Scientist: How does an antibody hold a mostly helical surface where greasy phenylalanines and leucines lie among acids, arginines and glutamines? That is the problem at this site on a metallopeptidase family protein from Actinomycetes.

The target is: MVDVSPERFDALVDEAIDRIPTQFLDQLDQVIIQVHPYNLDEPTLLGLYEGIPLTERSNNHWGPPDQISLYRDMLCRISRTEEELVEQIRVTLLHEIGHYFGLEEEDLDRLGYG

The starting Fv is: VH: QVQLVQSGAEVKKPGASVKVSCKASGYTFLFYPLNWMRQAPGQGLEWMGWILVFVGITKYADKFQGRVTFTLDTSISTAYMELSRLRSDDTAVYYCARDDLILLASLYWGQGTLVTVSS VL: DVVMTQSPLSLPVTLGQPASISCRSSQSLDRSSGNSGLHWYLQKPGQSPQLLIYKGSNRASGVPDRFSGSGSGTDFTLKISRVEAEDVGVYYCMQDFKSPFTFGQGTKLEIK

The predicted pose of the binder on its target:
Amino acid sequence: MVDVSPERFDALVDEAIDRIPTQFLDQLDQVIIQVHPYNLDEPTLLGLYEGIPLTERSNNHWGPPDQISLYRDMLCRISRTEEELVEQIRVTLLHEIGHYFGLEEEDLDRLGYG
Amino acid sequence: QVQLVQSGAEVKKPGASVKVSCKASGYTFLFYPLNWMRQAPGQGLEWMGWILVFVGITKYADKFQGRVTFTLDTSISTAYMELSRLRSDDTAVYYCARDDLILLASLYWGQGTLVTVSS
Amino acid sequence: DVVMTQSPLSLPVTLGQPASISCRSSQSLDRSSGNSGLHWYLQKPGQSPQLLIYKGSNRASGVPDRFSGSGSGTDFTLKISRVEAEDVGVYYCMQDFKSPFTFGQGTKLEIK
Repeated sequence: MVDVSPERFDALVDEAIDRIPTQFLDQLDQVIIQVHPYNLDEPTLLGLYEGIPLTERSNNHWGPPDQISLYRDMLCRISRTEEELVEQIRVTLLHEIGHYFGLEEEDLDRLGYG
Repeated sequence: QVQLVQSGAEVKKPGASVKVSCKASGYTFLFYPLNWMRQAPGQGLEWMGWILVFVGITKYADKFQGRVTFTLDTSISTAYMELSRLRSDDTAVYYCARDDLILLASLYWGQGTLVTVSS
Repeated sequence: DVVMTQSPLSLPVTLGQPASISCRSSQSLDRSSGNSGLHWYLQKPGQSPQLLIYKGSNRASGVPDRFSGSGSGTDFTLKISRVEAEDVGVYYCMQDFKSPFTFGQGTKLEIK
């Protein structure tokens, strides 16, 4: 279990984002990335994508921006070092970005983002 | 080993179109972004755009918008770049390149395809 | 668009001597982590470009340690501590911080 301040965690999120290809990040203009301590309904979640996947969008999409949530407490709990934490954040982001692209869990497992 | 093998050299007249292929092997084609670049004789490298292979989403440099199209045939792991309304200043070597997901930079490049536009 | 400006554009060097190539961007390429969206490529005569340095200062696999990258913000430098004959070619800096991706004009390194 790695112990980092909220400010340090946010810096490690920035580093993880730096490890994601710009082409994927360009697709997240309409997606908000947020950090929460934990998910109220499922406290063991590392991340969650909430929204309409890109492959299912219509021209008339209405509503709040899509969200990718990262859950700090669980990410820190499963990580032994800051480097492991950055990698866990990166994999979690790629997993949730995959959901934005409409990938199923089987597809994400084949990519190594499961 | 990752390989990108491009189609052979082409000679075209002004006003025509050209379609360059880029056949991928040694990795799962669907999972990696591809970039397209070109290089006019004696000149520097120029980015034309990218394609996100799995979803088919494209980004084109403004200079080529309206004249370039990136497409895929995933059944044969091949990407295509088509450039229309060719002009003499489109004479160049055209490259496809795949990003490395660890380095986050274009590590693997095709051998290049010379397209000559002459009357 | 981010404009990438290299200097010098022509760089004749004596074998075994150091070489230095500058790249300046029209806007900062820094990411929050301290890494830069800046890469260096070498195109040897008759070949496709090859990656040398990624994210400002990291050597790609198989690149000799005589190559080093440094800098941040808008100012970046590629250094070769001792130029060898196989280092001949055109060096490009390239940014992928922001679409559209852009290259510097190239620096042609030649042996005197």

Colleague: It has to cover the nonpolar groups while leaving the polar ones a partner or access to water. Every structure and binding effect here comes from computation, not experiment. H: and L: mark the heavy and light chains, target residues have no prefix, and numbering is sequential along each chain. Each variant is built on and compared with the reference, the best design so far.

Scientist: What is the expected affinity change for the H:P33Y variant?

Colleague: A predicted decrease, so proline stays. In CDR-H1 it rests against Q23 and F24. The variant cannot be placed reliably, so crowding by the larger tyrosine is only a guess.

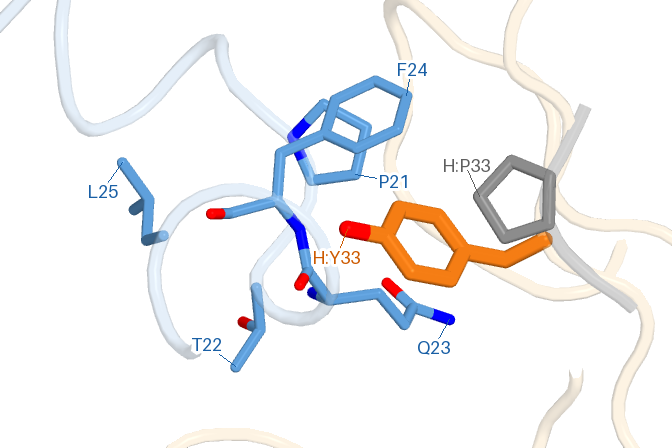
H:P33Y is overlaid on the earlier pose near Q23 and F24, with the old side chain gray, the new one orange and target residues blue. Only one of the repeated predictions is pictured each time, with dashes for its possible hydrogen bonds; the description keeps to bonds found in a majority of the models.

Scientist: Is the variant with H:L104W and L:K55Y a stronger binder than the reference?

Colleague: No, it is predicted to be weaker and is dropped. H:L104 in CDR-H3 lies against R19, I20 and P21, while L:K55 in CDR-L2 has no consistent contact. Tryptophan may be too bulky, but the new geometry is uncertain and either change could be responsible.

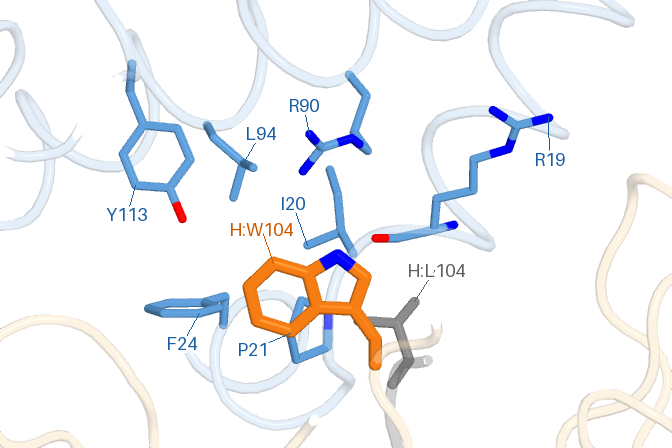
H:L104W is shown with R19, I20 and P21.

Scientist: Does binding rise after H:I57V and H:L101M?

Colleague: Yes, predicted binding rises, and this becomes the reference. The smaller valine in CDR-H2 keeps the contact with Q27. In CDR-H3, leucine only grazes R19, P21, R90 and Y113, whereas methionine settles against P21. Its flexible chain may fit the proline ring better, though neither change is tested alone.

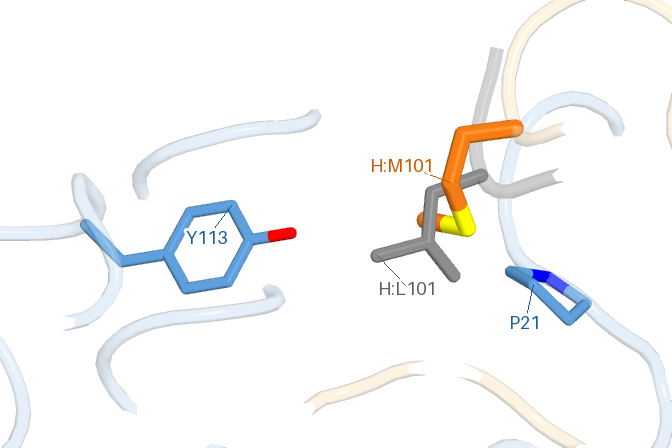
H:L101M is shown with P21 and Y113.

Scientist: How would binding shift if the binder took on H:V55M and L:R31Y?

Colleague: It is predicted to weaken sharply, so neither is kept. H:V55 in CDR-H2 meets the target's F101, and L:R31 in CDR-L1 lies against D18. Losing a positive charge beside that acid could hurt, as could lengthening the valine, but there is no dependable structure to consult.

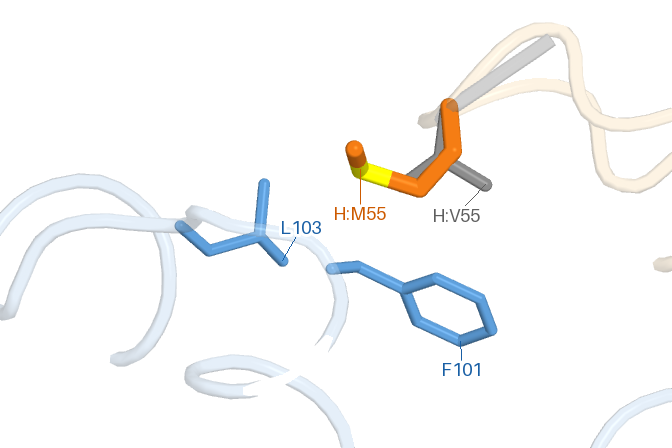
H:V55M is overlaid on the earlier pose beside target F101 and L103.

Scientist: How does H:F31E change binding?

Colleague: It leaves predicted binding about as is, and the reference stands. This CDR-H1 phenylalanine contacts F24, L111 and Y113, while glutamate merely brushes the last two. The contacts don't explain why giving up that packing costs so little.

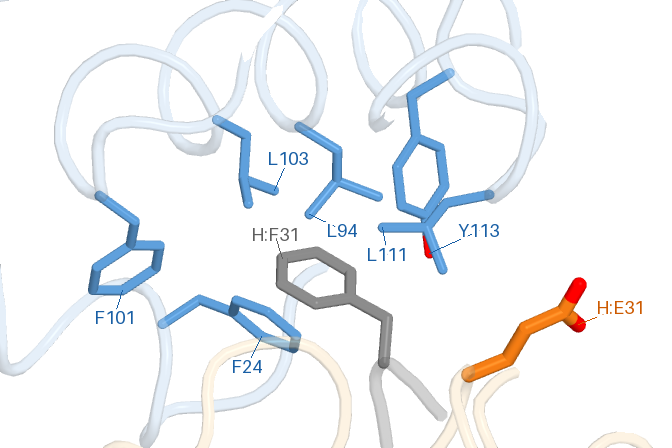
H:F31E is shown with F24, L111 and Y113.

Scientist: What affinity change is expected from H:L104E with L:A60F?

Colleague: A large predicted decrease, so both are discarded. H:L104 sits against R19 and P21, and L:A60 in CDR-L2 has no regular target partner. The variant's placement is unresolved. Together with the tryptophan variant, this suggests a preference for a medium-sized nonpolar side chain at H:104, though both carry a second change.

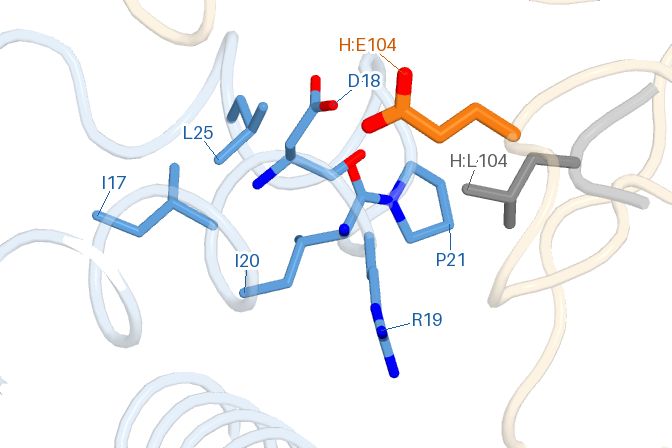
H:L104E is shown with R19, I20 and P21.

Scientist: Is the H:I102E variant a stronger binder than the reference?

Colleague: Yes, it is modelled as stronger and becomes the reference. Neither isoleucine nor glutamate at this CDR-H3 position keeps in touch with the target, so direct contacts don't account for the gain.

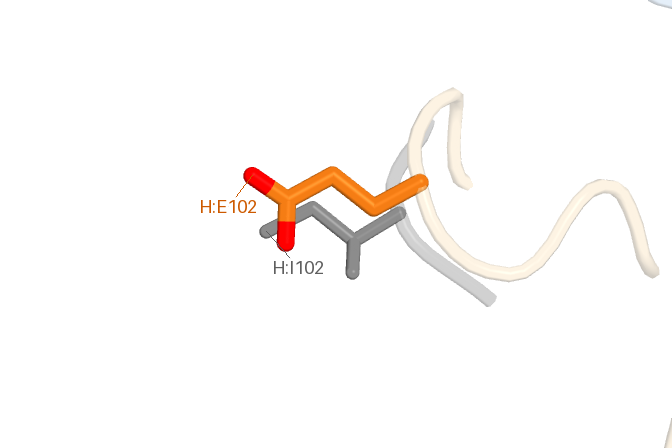
H:I102E is shown with no target residue close enough to draw.

Scientist: Does binding rise after L:S33Y?

Colleague: No, it stays roughly flat in the prediction, and serine remains. That CDR-L1 serine contacts E15 and hydrogen-bonds to D18 through both backbone and side chain. Tyrosine keeps the backbone bond and lies against D14 and E15, but the side-chain bond goes, as does the contact of L:S32 with D14. The gains and losses may cancel.

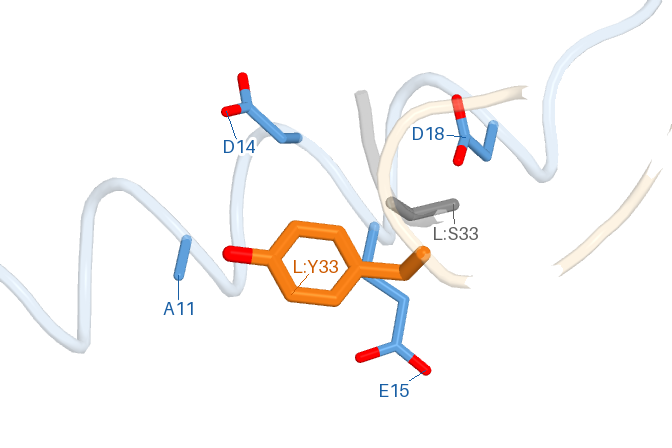
L:S33Y is shown with D14, E15 and D18.

Scientist: How would binding shift with L:F97Q and L:S99K?

Colleague: It is expected to weaken greatly, so the reference holds. In CDR-L3, L:F97 skims T22 and L:S99 hydrogen-bonds to D26. Lysine might seem a natural partner for that acid, but no trustworthy arrangement emerges, and the cause remains open.

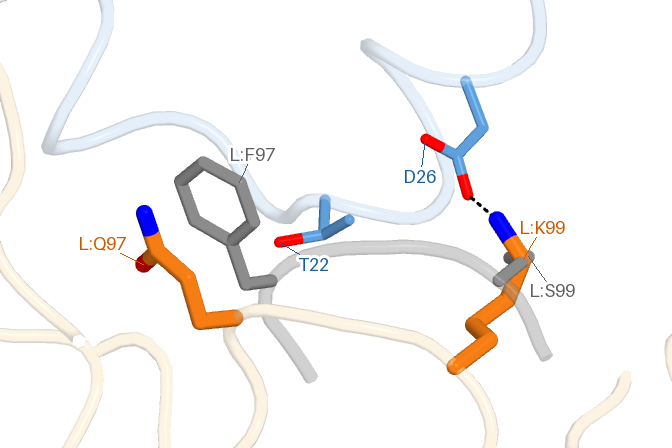
L:S99K and L:F97Q are shown with T22 and D26.

Scientist: Briefly, what does H:P33S do to binding?

Colleague: It erodes predicted binding and is not kept. Proline fits against P21, Q23 and F24. Serine gains a hydrogen bond to Q23 but gives up P21 and F24, and H:W50 loses Q27. Since tyrosine also fares worse, proline's compact, rigid ring probably suits this spot.

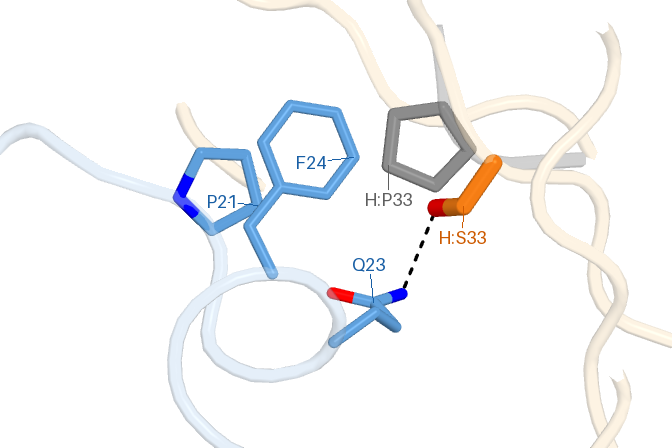
H:P33S is shown with P21, Q23 and F24.

Scientist: What is the expected affinity change for H:F31Y plus L:F97M?

Colleague: A computed decrease, so both phenylalanines stay. H:F31 reaches F24, F101, L103, L111 and Y113. Of these, tyrosine keeps only L111, adding a hydrogen bond to the R110 backbone. L:M97 grazes T22 just as phenylalanine does. Elsewhere, H:W50 loses Q27 and L:S33 loses E15. Because glutamate is tolerated at H:31, those wider losses may matter more than the local packing.

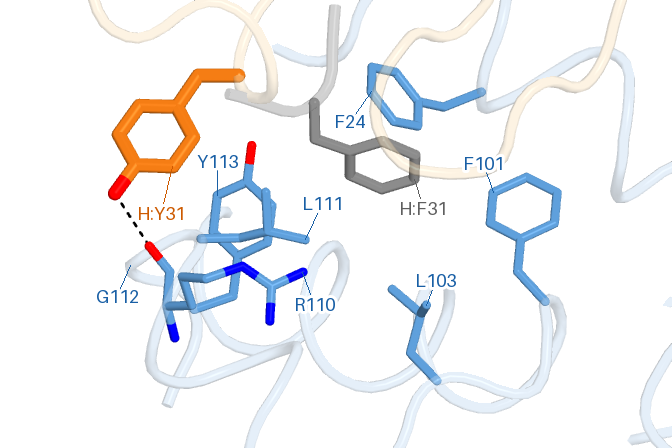
H:F31Y is shown with F24, R110, L111 and Y113.

Scientist: Does combining H:F31M and H:W50L give a stronger binder than the reference?

Colleague: No, a far weaker one by prediction, and it is set aside. H:F31 covers the nonpolar patch around F24 and L111, and H:W50 in CDR-H2 lies against Q23 and Q27. Losing the broad indole face is a plausible cause, but the changes come together and their new contacts are unknown.

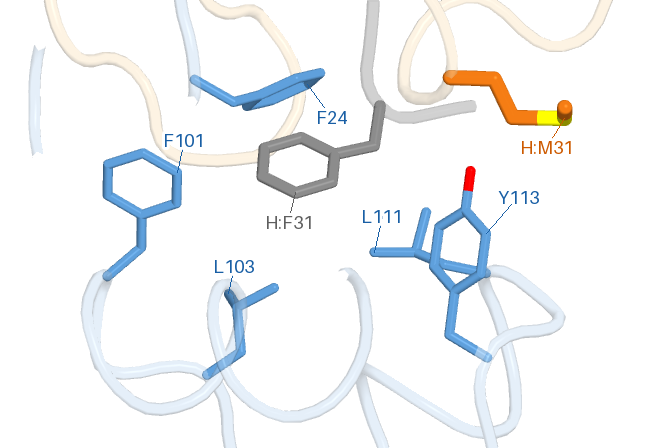
H:F31M is overlaid on the earlier pose near F24, L111 and Y113.

Scientist: Does binding rise after L:S99N and L:F101V?

Colleague: No, predicted binding falls steeply, and neither carries forward. L:S99 hydrogen-bonds to D26, and L:F101, also in CDR-L3, covers T22 and Q23. Valine may be too short to replace the ring, although the modelled complex is too uncertain to show that.

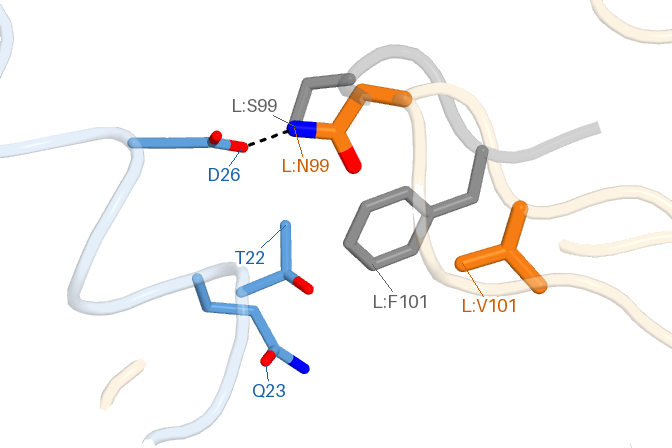
L:S99N and L:F101V are shown with T22, Q23 and D26.

Scientist: How would binding shift if the binder took on H:F29S and L:D96N?

Colleague: It is predicted to strengthen greatly, making this the reference. H:29 in CDR-H1 has no lasting target contact either way, and L:96 in CDR-L3 keeps its backbone hydrogen bond to T22. Elsewhere, H:K59 gains a salt bridge with D26, while L:S99 loses its bond to D26 and L:S32 its contact with D14. Removing a negative charge near an acidic surface may help, or the loops may settle differently, but neither change can be credited alone.

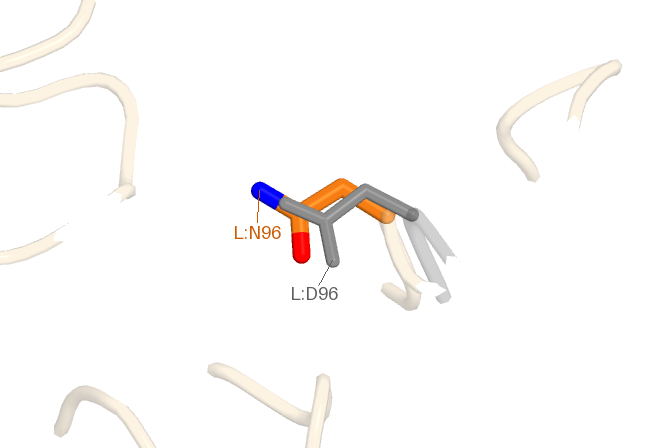
L:D96N is shown with no target residue near enough to draw.

Scientist: In short, how do H:F31N and H:K59N change binding?

Colleague: They erode modelled binding, so the reference stays. H:N31 keeps F24 and L111 but loses F101 and Y113. In CDR-H2, H:N59 only brushes D26, with no charge to form the salt bridge. Given the neutral result for H:F31E, the lost bridge is the likelier cause, though it is not isolated.

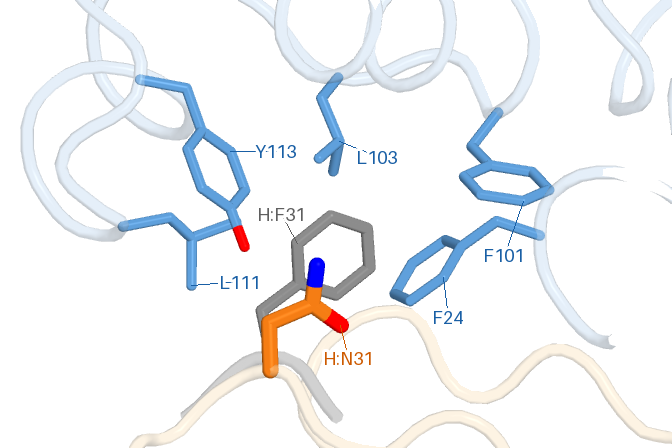
H:F31N is shown with target F24, F101, L111 and Y113.

Scientist: What affinity change is expected for L:F97N with L:F101Q?

Colleague: A predicted decrease, and both are left out. L:97 still skims T22, but L:Q101 makes only glancing contact with Q23, where phenylalanine covers T22 and Q23. L:R31 also trades its hydrogen bond to T22 for one to the D18 backbone. As with valine at L:101, losing the ring may be the cost.

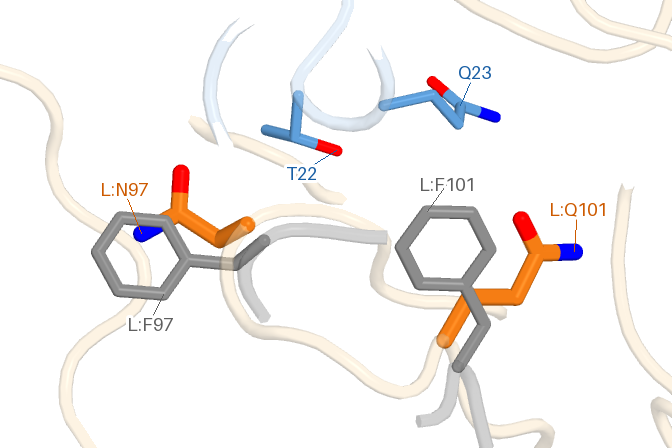
L:F101Q and L:F97N are shown with T22 and Q23.

Scientist: Which design comes out best overall?

Colleague: The one carrying H:F29S, H:I57V, H:L101M, H:I102E and L:D96N. It is predicted to bind far better than the start, with a confidently modelled interface.

Its sequence is: VH: QVQLVQSGAEVKKPGASVKVSCKASGYTSLFYPLNWMRQAPGQGLEWMGWILVFVGVTKYADKFQGRVTFTLDTSISTAYMELSRLRSDDTAVYYCARDDMELLASLYWGQGTLVTVSS VL: DVVMTQSPLSLPVTLGQPASISCRSSQSLDRSSGNSGLHWYLQKPGQSPQLLIYKGSNRASGVPDRFSGSGSGTDFTLKISRVEAEDVGVYYCMQNFKSPFTFGQGTKLEIK

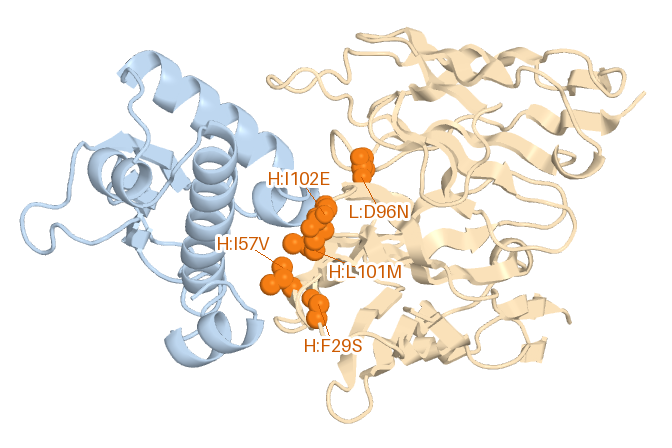
The whole final complex is shown with the target pale blue, the binder pale orange and side chains that differ from the start as orange spheres.

Scientist: So what does this target want from a binder?

Colleague: The predictions favor close nonpolar cover from R19 to Q27: compact proline at H:33, aromatic rings at H:50 and L:101, leucine at H:104 and methionine at H:101. H:F31, H:L52, H:F54, H:V55 and H:V57 cover the patch around the target's F101, L103 and L111, though H:31 tolerates glutamate.

Polar partners complete the modelled interface. H:K59 pairs with D26, H:D99 hydrogen-bonds to Q23, L:R31 and the L:N96 backbone bond to T22, and L:S32 and L:S33 bond to D18. Positions without steady contact matter too, as the predictions favor glutamate at H:102, and serine at H:29 when paired with asparagine at L:96.

They argue against tyrosine or serine at H:33. Less certainly, because the changes come in pairs, they also disfavor bulk or negative charge at H:104, removing the rings at H:50 or L:101, and giving up the positive charges at H:59 or L:31.